# Fitting a Minibinder to Ribonuclease VapC

A proline sits on a short loop between two helices of an archaeal ribonuclease VapC, with arginines and small hydrophobic side chains around it. This surface is the target for a 63-residue minibinder.

Target sequence: MRVFLDSNVLLKYLAGMEEARSVVERVERGEWTGYINDVVVSEVVYGYLRLALAAPRHRIRSLVASRREEVGRLLMHDVYPLLSRLQLLPTCVGPEPVIRLAMKYGLLPNDAIIAATCRRHGIGVIATFDDDFRRVPWLKVVP

Starting binder: QIDESDKREARRLLEELGAPDPSKIVREVFGNIEEMAKEGVDPKLPVAMFLKLLKTAVAAKNQ

Predicted starting complex, target first:
Amino acid sequence: MRVFLDSNVLLKYLAGMEEARSVVERVERGEWTGYINDVVVSEVVYGYLRLALAAPRHRIRSLVASRREEVGRLLMHDVYPLLSRLQLLPTCVGPEPVIRLAMKYGLLPNDAIIAATCRRHGIGVIATFDDDFRRVPWLKVVP
Amino acid sequence: QIDESDKREARRLLEELGAPDPSKIVREVFGNIEEMAKEGVDPKLPVAMFLKLLKTAVAAKNQ
């Protein structure tokens, strides 16, 4: 089954949370083919650094700059292996579909880009803990 | 909501790692997590991440 993986699933998985583990294990077993786009890459990288460094918003920029080699090692050892097992879809969806989907379904910009990516590539299932995608009638939300 | 048992576990793992001043590290990290919670982050996530990273480090040290 082809499933788009939202960043909150991947971040919970990286934190070792059971509710996300079952989702990612289906991809690892080959039961699901897991897809992401560049929005998910950006959100997982940023979110992981905030979690792993225990970084409030006002500290993250300086920590990334001052500890860049450690940050690079964290991302390559802890995040890249997960992302490299997933299928990266081109995010080239353009501004018009994004704005139309955001307005039509009341989605924030990143969620609208994710929905537009799913639509463009024929992905009808999204794994997420975000209820906002339930407003998109052509996407099935799992779990 | 930050559970005191999570702070005790973090302290214990830091002691096992031989970290300098485990109590200070716990106060600083959990203080940052409280600030993240004020920003709207679910504090369970950074607590879970911190404990997971500590457990991984202990496992690597013991191998």

Every structure here is a computed model of the two proteins together, and every outcome is a prediction, not a measurement.

That proline is the target's P56. From the binder's second helix, N32, E35, M36 and E39 all touch it. From the third helix, L45, P46, M49, K52 and L53 cover a neighboring target patch that includes L14, A15, Y48, L51 and A52.

Each variant adds one mutation to the running best, initially the starting binder, and the mutation is carried forward only if it ranks better.

## 1. M36K

What happens when lysine replaces M36 in the binder's second helix?

Result: The variant ranks far worse. Methionine rests against the target's R50, A54, A55 and P56. Lysine gives up that packing and brings a positive charge near the target's R50 and R57, which probably repel it. Binder N32 also loses its hold on the loop.

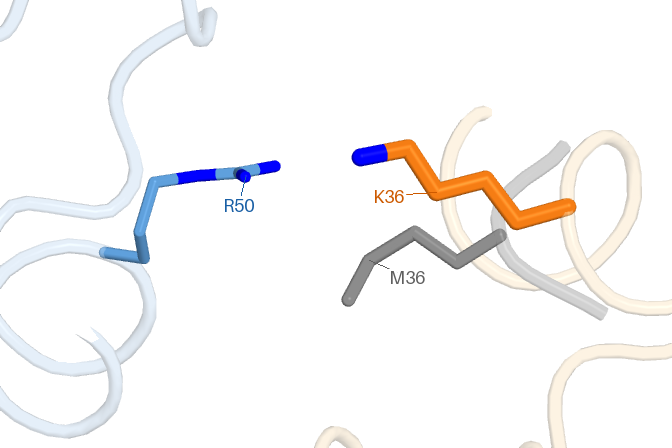
M36K beside target R50, with the old binder laid onto the new pose; in close-ups, the old side chain is gray, the new one orange and target residues blue. The close-ups each come from a single predicted structure, whose polar contacts are dashed; the description keeps to bonds found in a majority of the models.

## 2. L53R

How does arginine fare in place of L53 in the binder's third helix?

Result: The ranking hardly moves. Both side chains touch the target's A52, so arginine's hydrocarbon stem may stand in for leucine.

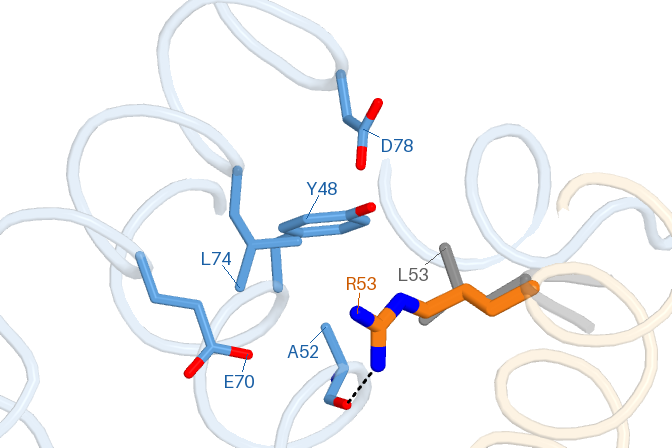
L53R with target Y48, A52, E70, L74 and D78.

## 3. D6S

Does swapping D6 for serine in the binder's first helix matter?

Result: It is expected to make little difference. Neither residue has a lasting contact with the target.

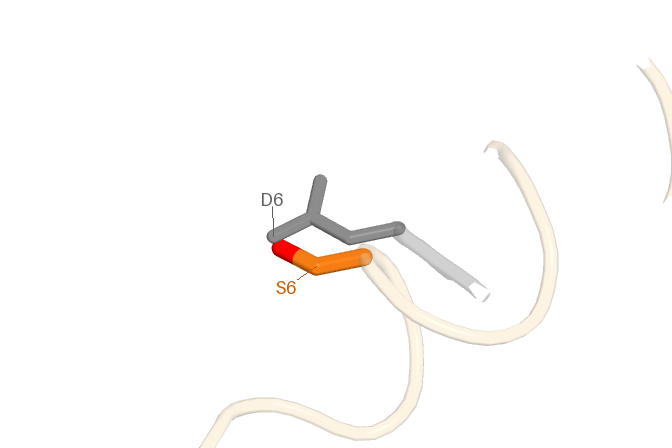
D6S, with no target residue close enough to draw.

## 4. N62K

What about lysine for N62, near the end of the binder's third helix?

Result: This ranks about level with the running best. Like the asparagine, the lysine finds no steady partner on the target.

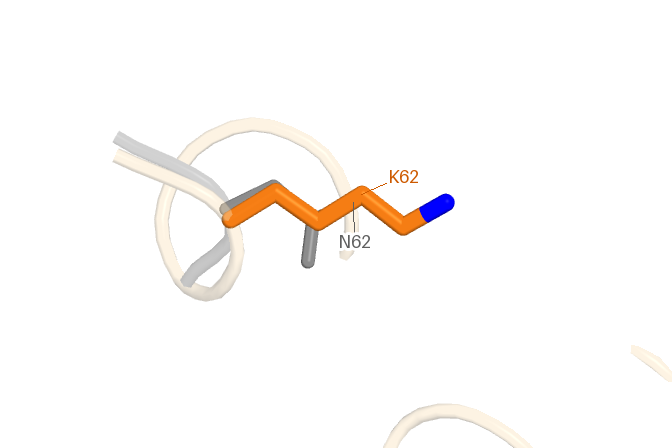
N62K, with no target residue within drawing range.

## 5. M49Y

What does tyrosine do in place of M49 in the binder's third helix?

Result: It is expected to hurt. Tyrosine keeps methionine's contacts with the target's L14, A15, Y48, L51 and A52, and adds a hydrogen bond to the backbone of target L11. However, binder L53 loses touch with target A52. The rigid ring may fit this patch less comfortably than a flexible chain.

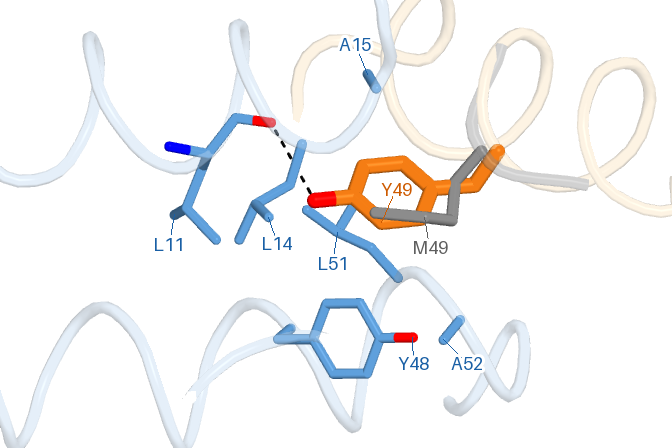
M49Y among target L11, L14, A15, Y48, L51 and A52.

## 6. E39R

What follows from reversing the charge of E39 in the binder's second helix?

Result: The design ranks much worse. Glutamate forms a salt bridge with target R50, lies against P56 and R57, and hydrogen bonds to the R57 backbone. The arginine variant cannot be placed reliably, so its contacts are unknown, but a positive charge beside two target arginines is a likely problem.

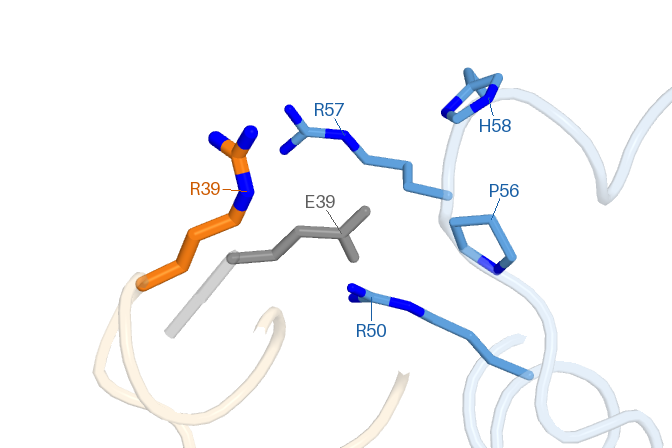
E39R with target R50, P56, R57 and H58.

## 7. N32I

How does isoleucine compare with N32 in the binder's second helix?

Result: It ranks worse. Asparagine hydrogen bonds to the target's R59 and the backbone of A54. Isoleucine lies along target A54, A55 and P56, but its side chain can form neither bond. That loss may explain the result, along with binder E35 and M36 losing contact with target P56.

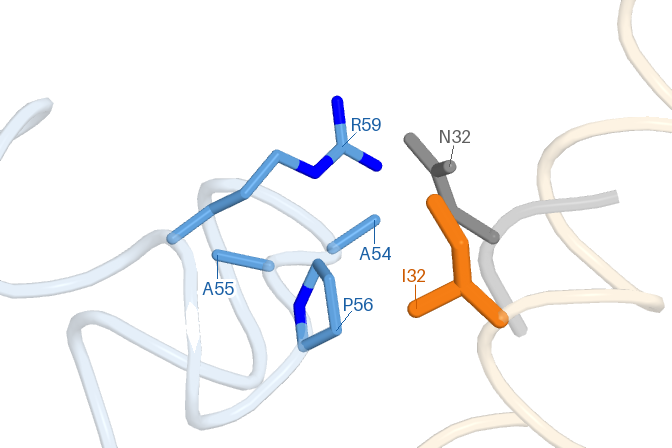
N32I near target A54, A55, P56 and R59.

## 8. M36F

What if the binder's M36 becomes phenylalanine?

Result: The mutation is expected to hurt. The ring touches target R50 and L51, leaving the loop residues A54, A55 and P56 that methionine reaches. Binder E39 also loses its hydrogen bond to the target's R57 backbone. Hydrophobicity alone seems insufficient here.

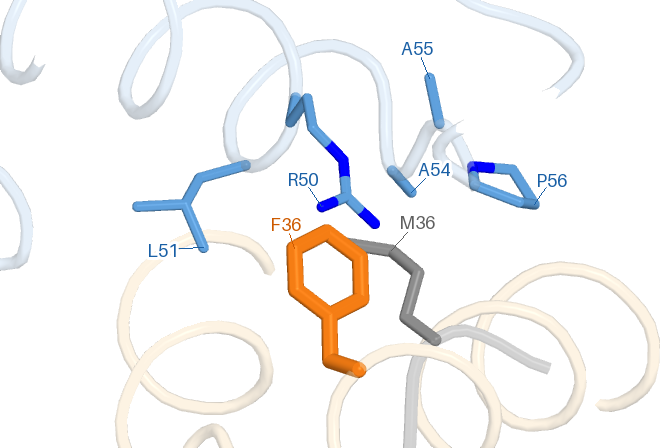
M36F with target R50, L51, A54, A55 and P56.

## 9. M49F

And what does phenylalanine do in place of the binder's M49?

Result: This variant ranks far worse. It touches the same target residues as methionine, so the contacts do not explain the drop. Together with M49Y, it suggests that an aromatic ring is the wrong shape for this spot.

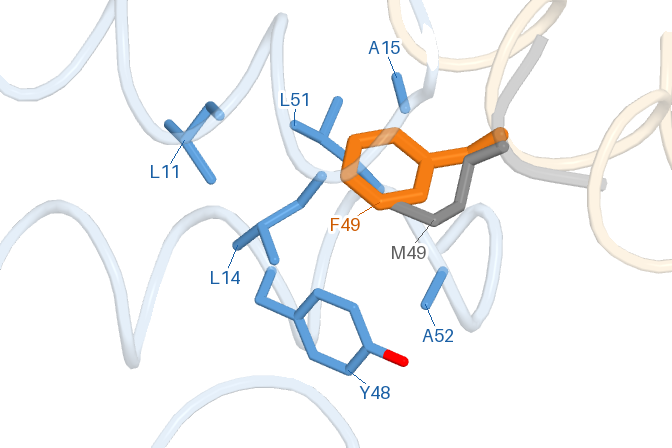
M49F among target L11, L14, A15, Y48, L51 and A52.

## 10. E35L

What changes when leucine replaces E35 in the binder's second helix?

Result: The ranking stays about the same. Leucine leans on target P56 just as glutamate does, suggesting that the charge is dispensable in this design.

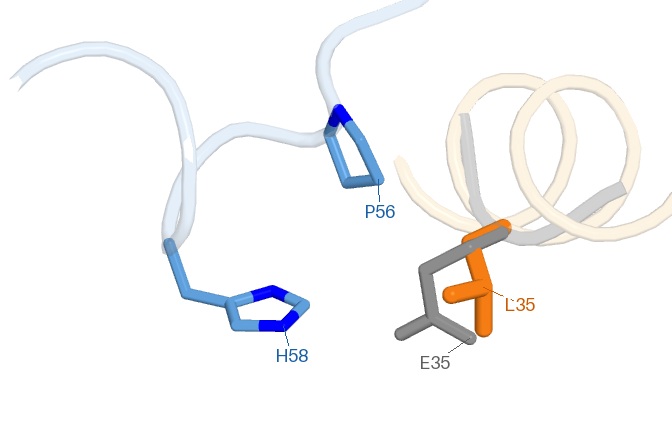
E35L beside target P56 and H58.

## 11. L45I

Does it matter if L45, in the binder's third helix, becomes its isomer isoleucine?

Result: Little effect is expected. Isoleucine retains the contacts with target K12 and L51 and also reaches M17, without a clear advantage.

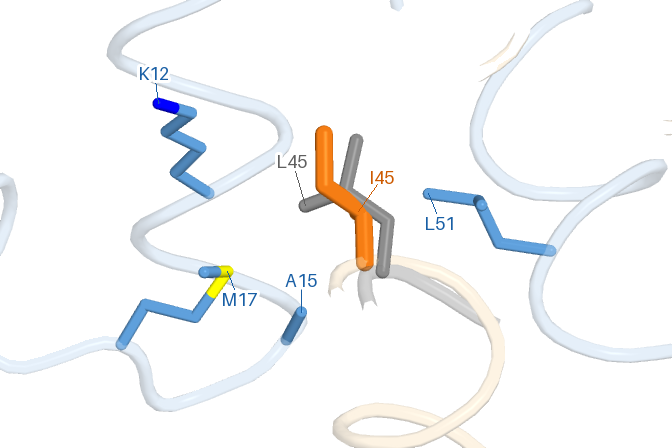
L45I with target K12, A15, M17 and L51.

## 12. M36W

How does tryptophan, the largest side chain, fare in place of the binder's M36?

Result: It is expected to hurt badly. Like phenylalanine, it meets target R50 and L51 and misses the loop. Binder E35 and E39 both come off target P56, so the bulk probably disturbs its neighbors too.

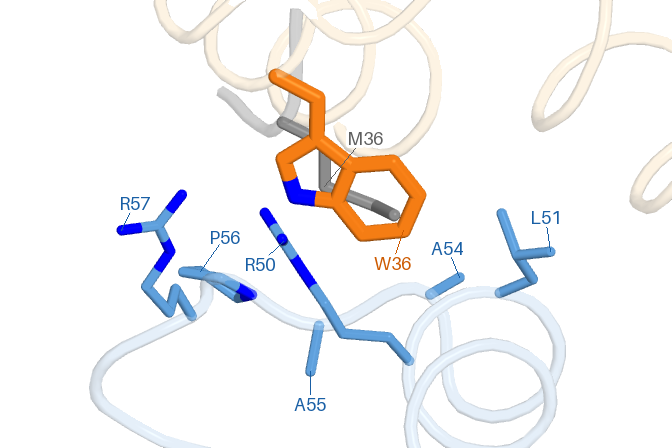
M36W with target R50, L51, A54, A55, P56 and R57.

## 13. M49L

What happens with leucine in place of the binder's M49?

Result: The two designs rank about equally. Leucine loses target L14 but keeps A15, Y48, L51 and A52. This patch appears to accept an aliphatic substitute more readily than a ring.

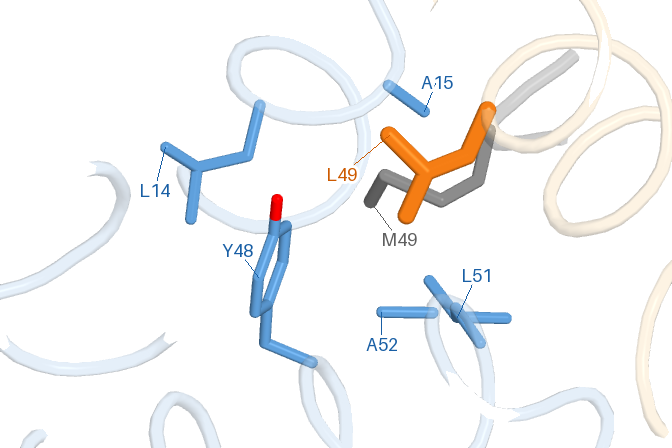
M49L among target L14, A15, Y48, L51 and A52.

## 14. K52H

What comes of exchanging K52, in the binder's third helix, for histidine?

Result: The variant ranks better and becomes the running best. Lysine touches target A15 and hydrogen bonds to the L14 backbone. Histidine drops that bond and settles against both A15 and G16, while binder E35 gains contact with target H58. Glycine leaves the backbone accessible, which may suit a compact, flat ring.

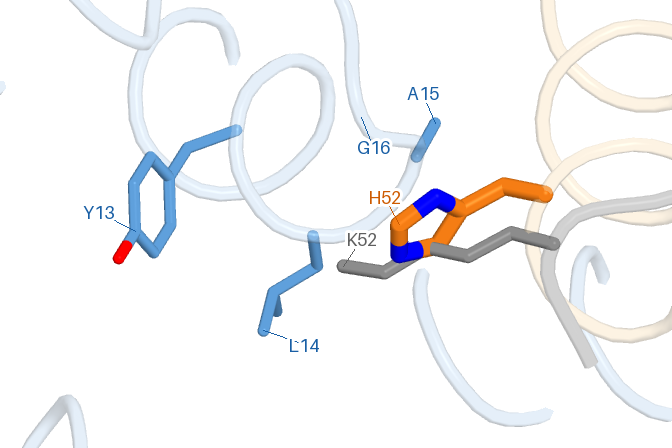
K52H beside target Y13, L14, A15 and G16.

## 15. I33L

With K52H in place, how does leucine compare with I33 in the binder's second helix?

Result: It ranks far worse. Isoleucine only grazes target A54, whereas leucine sits against it, and binder E35 loses target H58. These small shifts do not readily explain so large a drop; the binder's own packing might be affected.

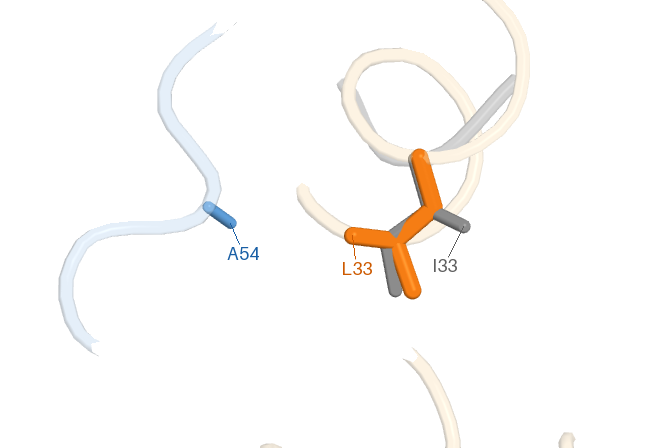
I33L next to target A54.

## 16. E35N

What if the binder's E35 becomes asparagine?

Result: The change is expected to hurt considerably. In the running best, glutamate touches target P56 and H58 and forms a salt bridge with R59. Asparagine maintains none of these. Since uncharged leucine is tolerated in the starting binder, lost packing may matter at least as much as lost charge.

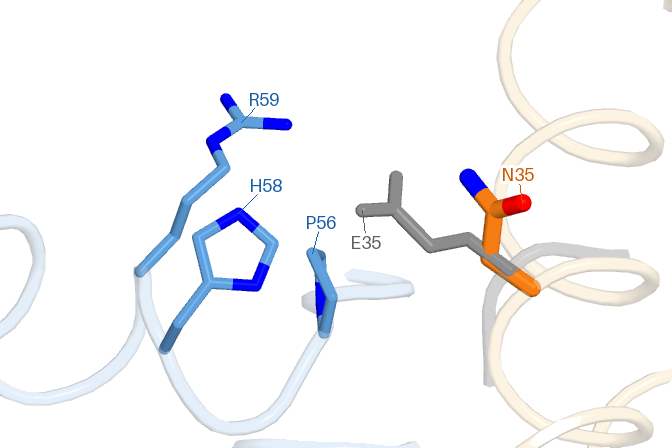
E35N with target P56, H58 and R59.

## 17. M36L

How does leucine do in place of the binder's M36?

Result: This ranks worse than the running best. Leucine keeps only target A54, losing R50, A55 and P56. Its shorter, branched chain seems unable to follow the loop as methionine does.

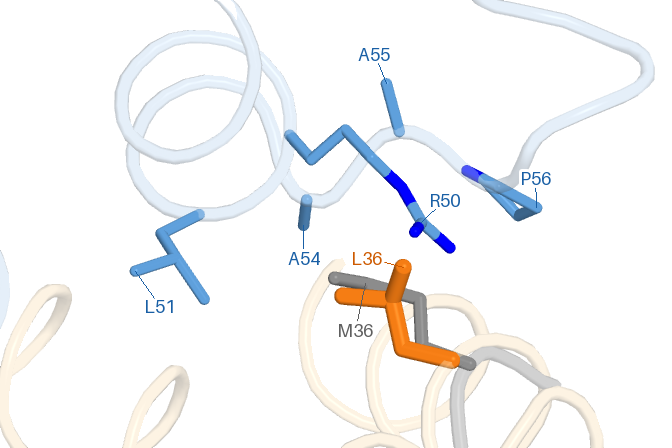
M36L with target R50, L51, A54, A55 and P56.

## 18. P46S

What does serine do in place of P46 in the binder's third helix?

Result: It is expected to help, and is carried forward. Proline rests on target L51, which serine only brushes. Binder L45 gains target L11, while N32 loses its hydrogen bond to target R59 and E35 its packing against target H58. The contacts offer no clear explanation, though removing a rigid proline may let the helix settle differently.

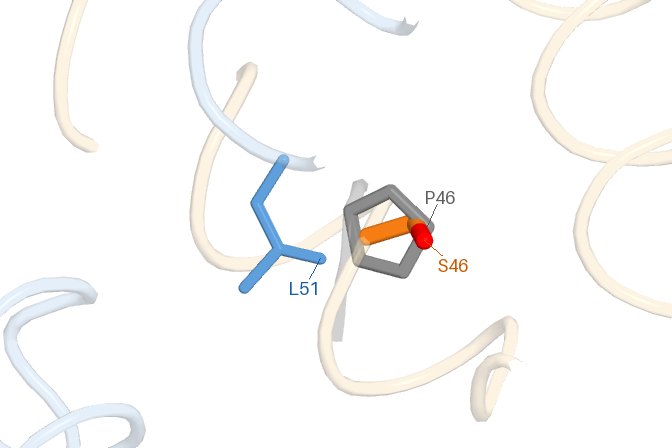
P46S beside target L51.

## The final design

The overall best carries K52H and P46S. It ranks far better than the starting binder, and its interface is predicted with confidence.

Final sequence: QIDESDKREARRLLEELGAPDPSKIVREVFGNIEEMAKEGVDPKLSVAMFLHLLKTAVAAKNQ

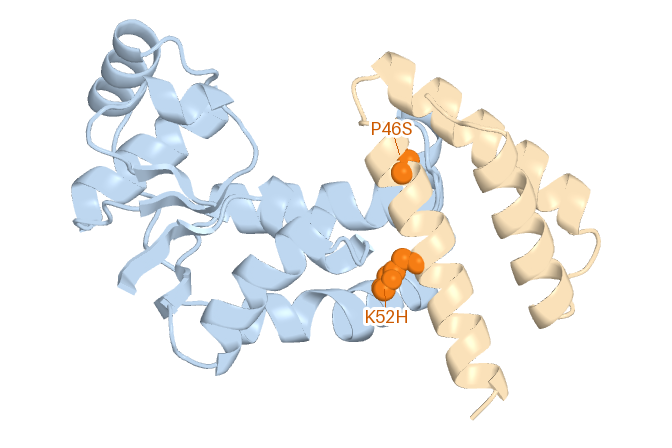
The whole final complex, with the target pale blue, the binder pale orange and the changed side chains, H52 and S46, as orange spheres.

## What this target wants from a binder

Around the target's P56 loop, the predictions favor a slender, flexible hydrophobic chain at binder position 36, where methionine outranks every replacement tried. They also favor glutamate at 39 to pair with target R50, asparagine at 32 to hydrogen bond to the loop backbone, and a side chain at 35 that can rest on P56. At binder position 33, isoleucine is strongly preferred to leucine.

On the binder's third helix, the predictions favor aliphatic side chains against the hydrophobic patch: methionine or leucine at 49, and leucine or isoleucine at 45. Histidine at 52 suits the target's A15 and G16, and with it in place, serine is preferred to proline at 46. Binder positions 6, 53 and 62 tolerate the mutations tried.

The choices expected to hurt include positive charge at binder positions 36 or 39, aromatic rings at 36 or 49, isoleucine at 32 and asparagine at 35. Keeping or adding contacts does not guarantee a better design: the predictions appear to favor side chains whose shape and charge match the surface they face.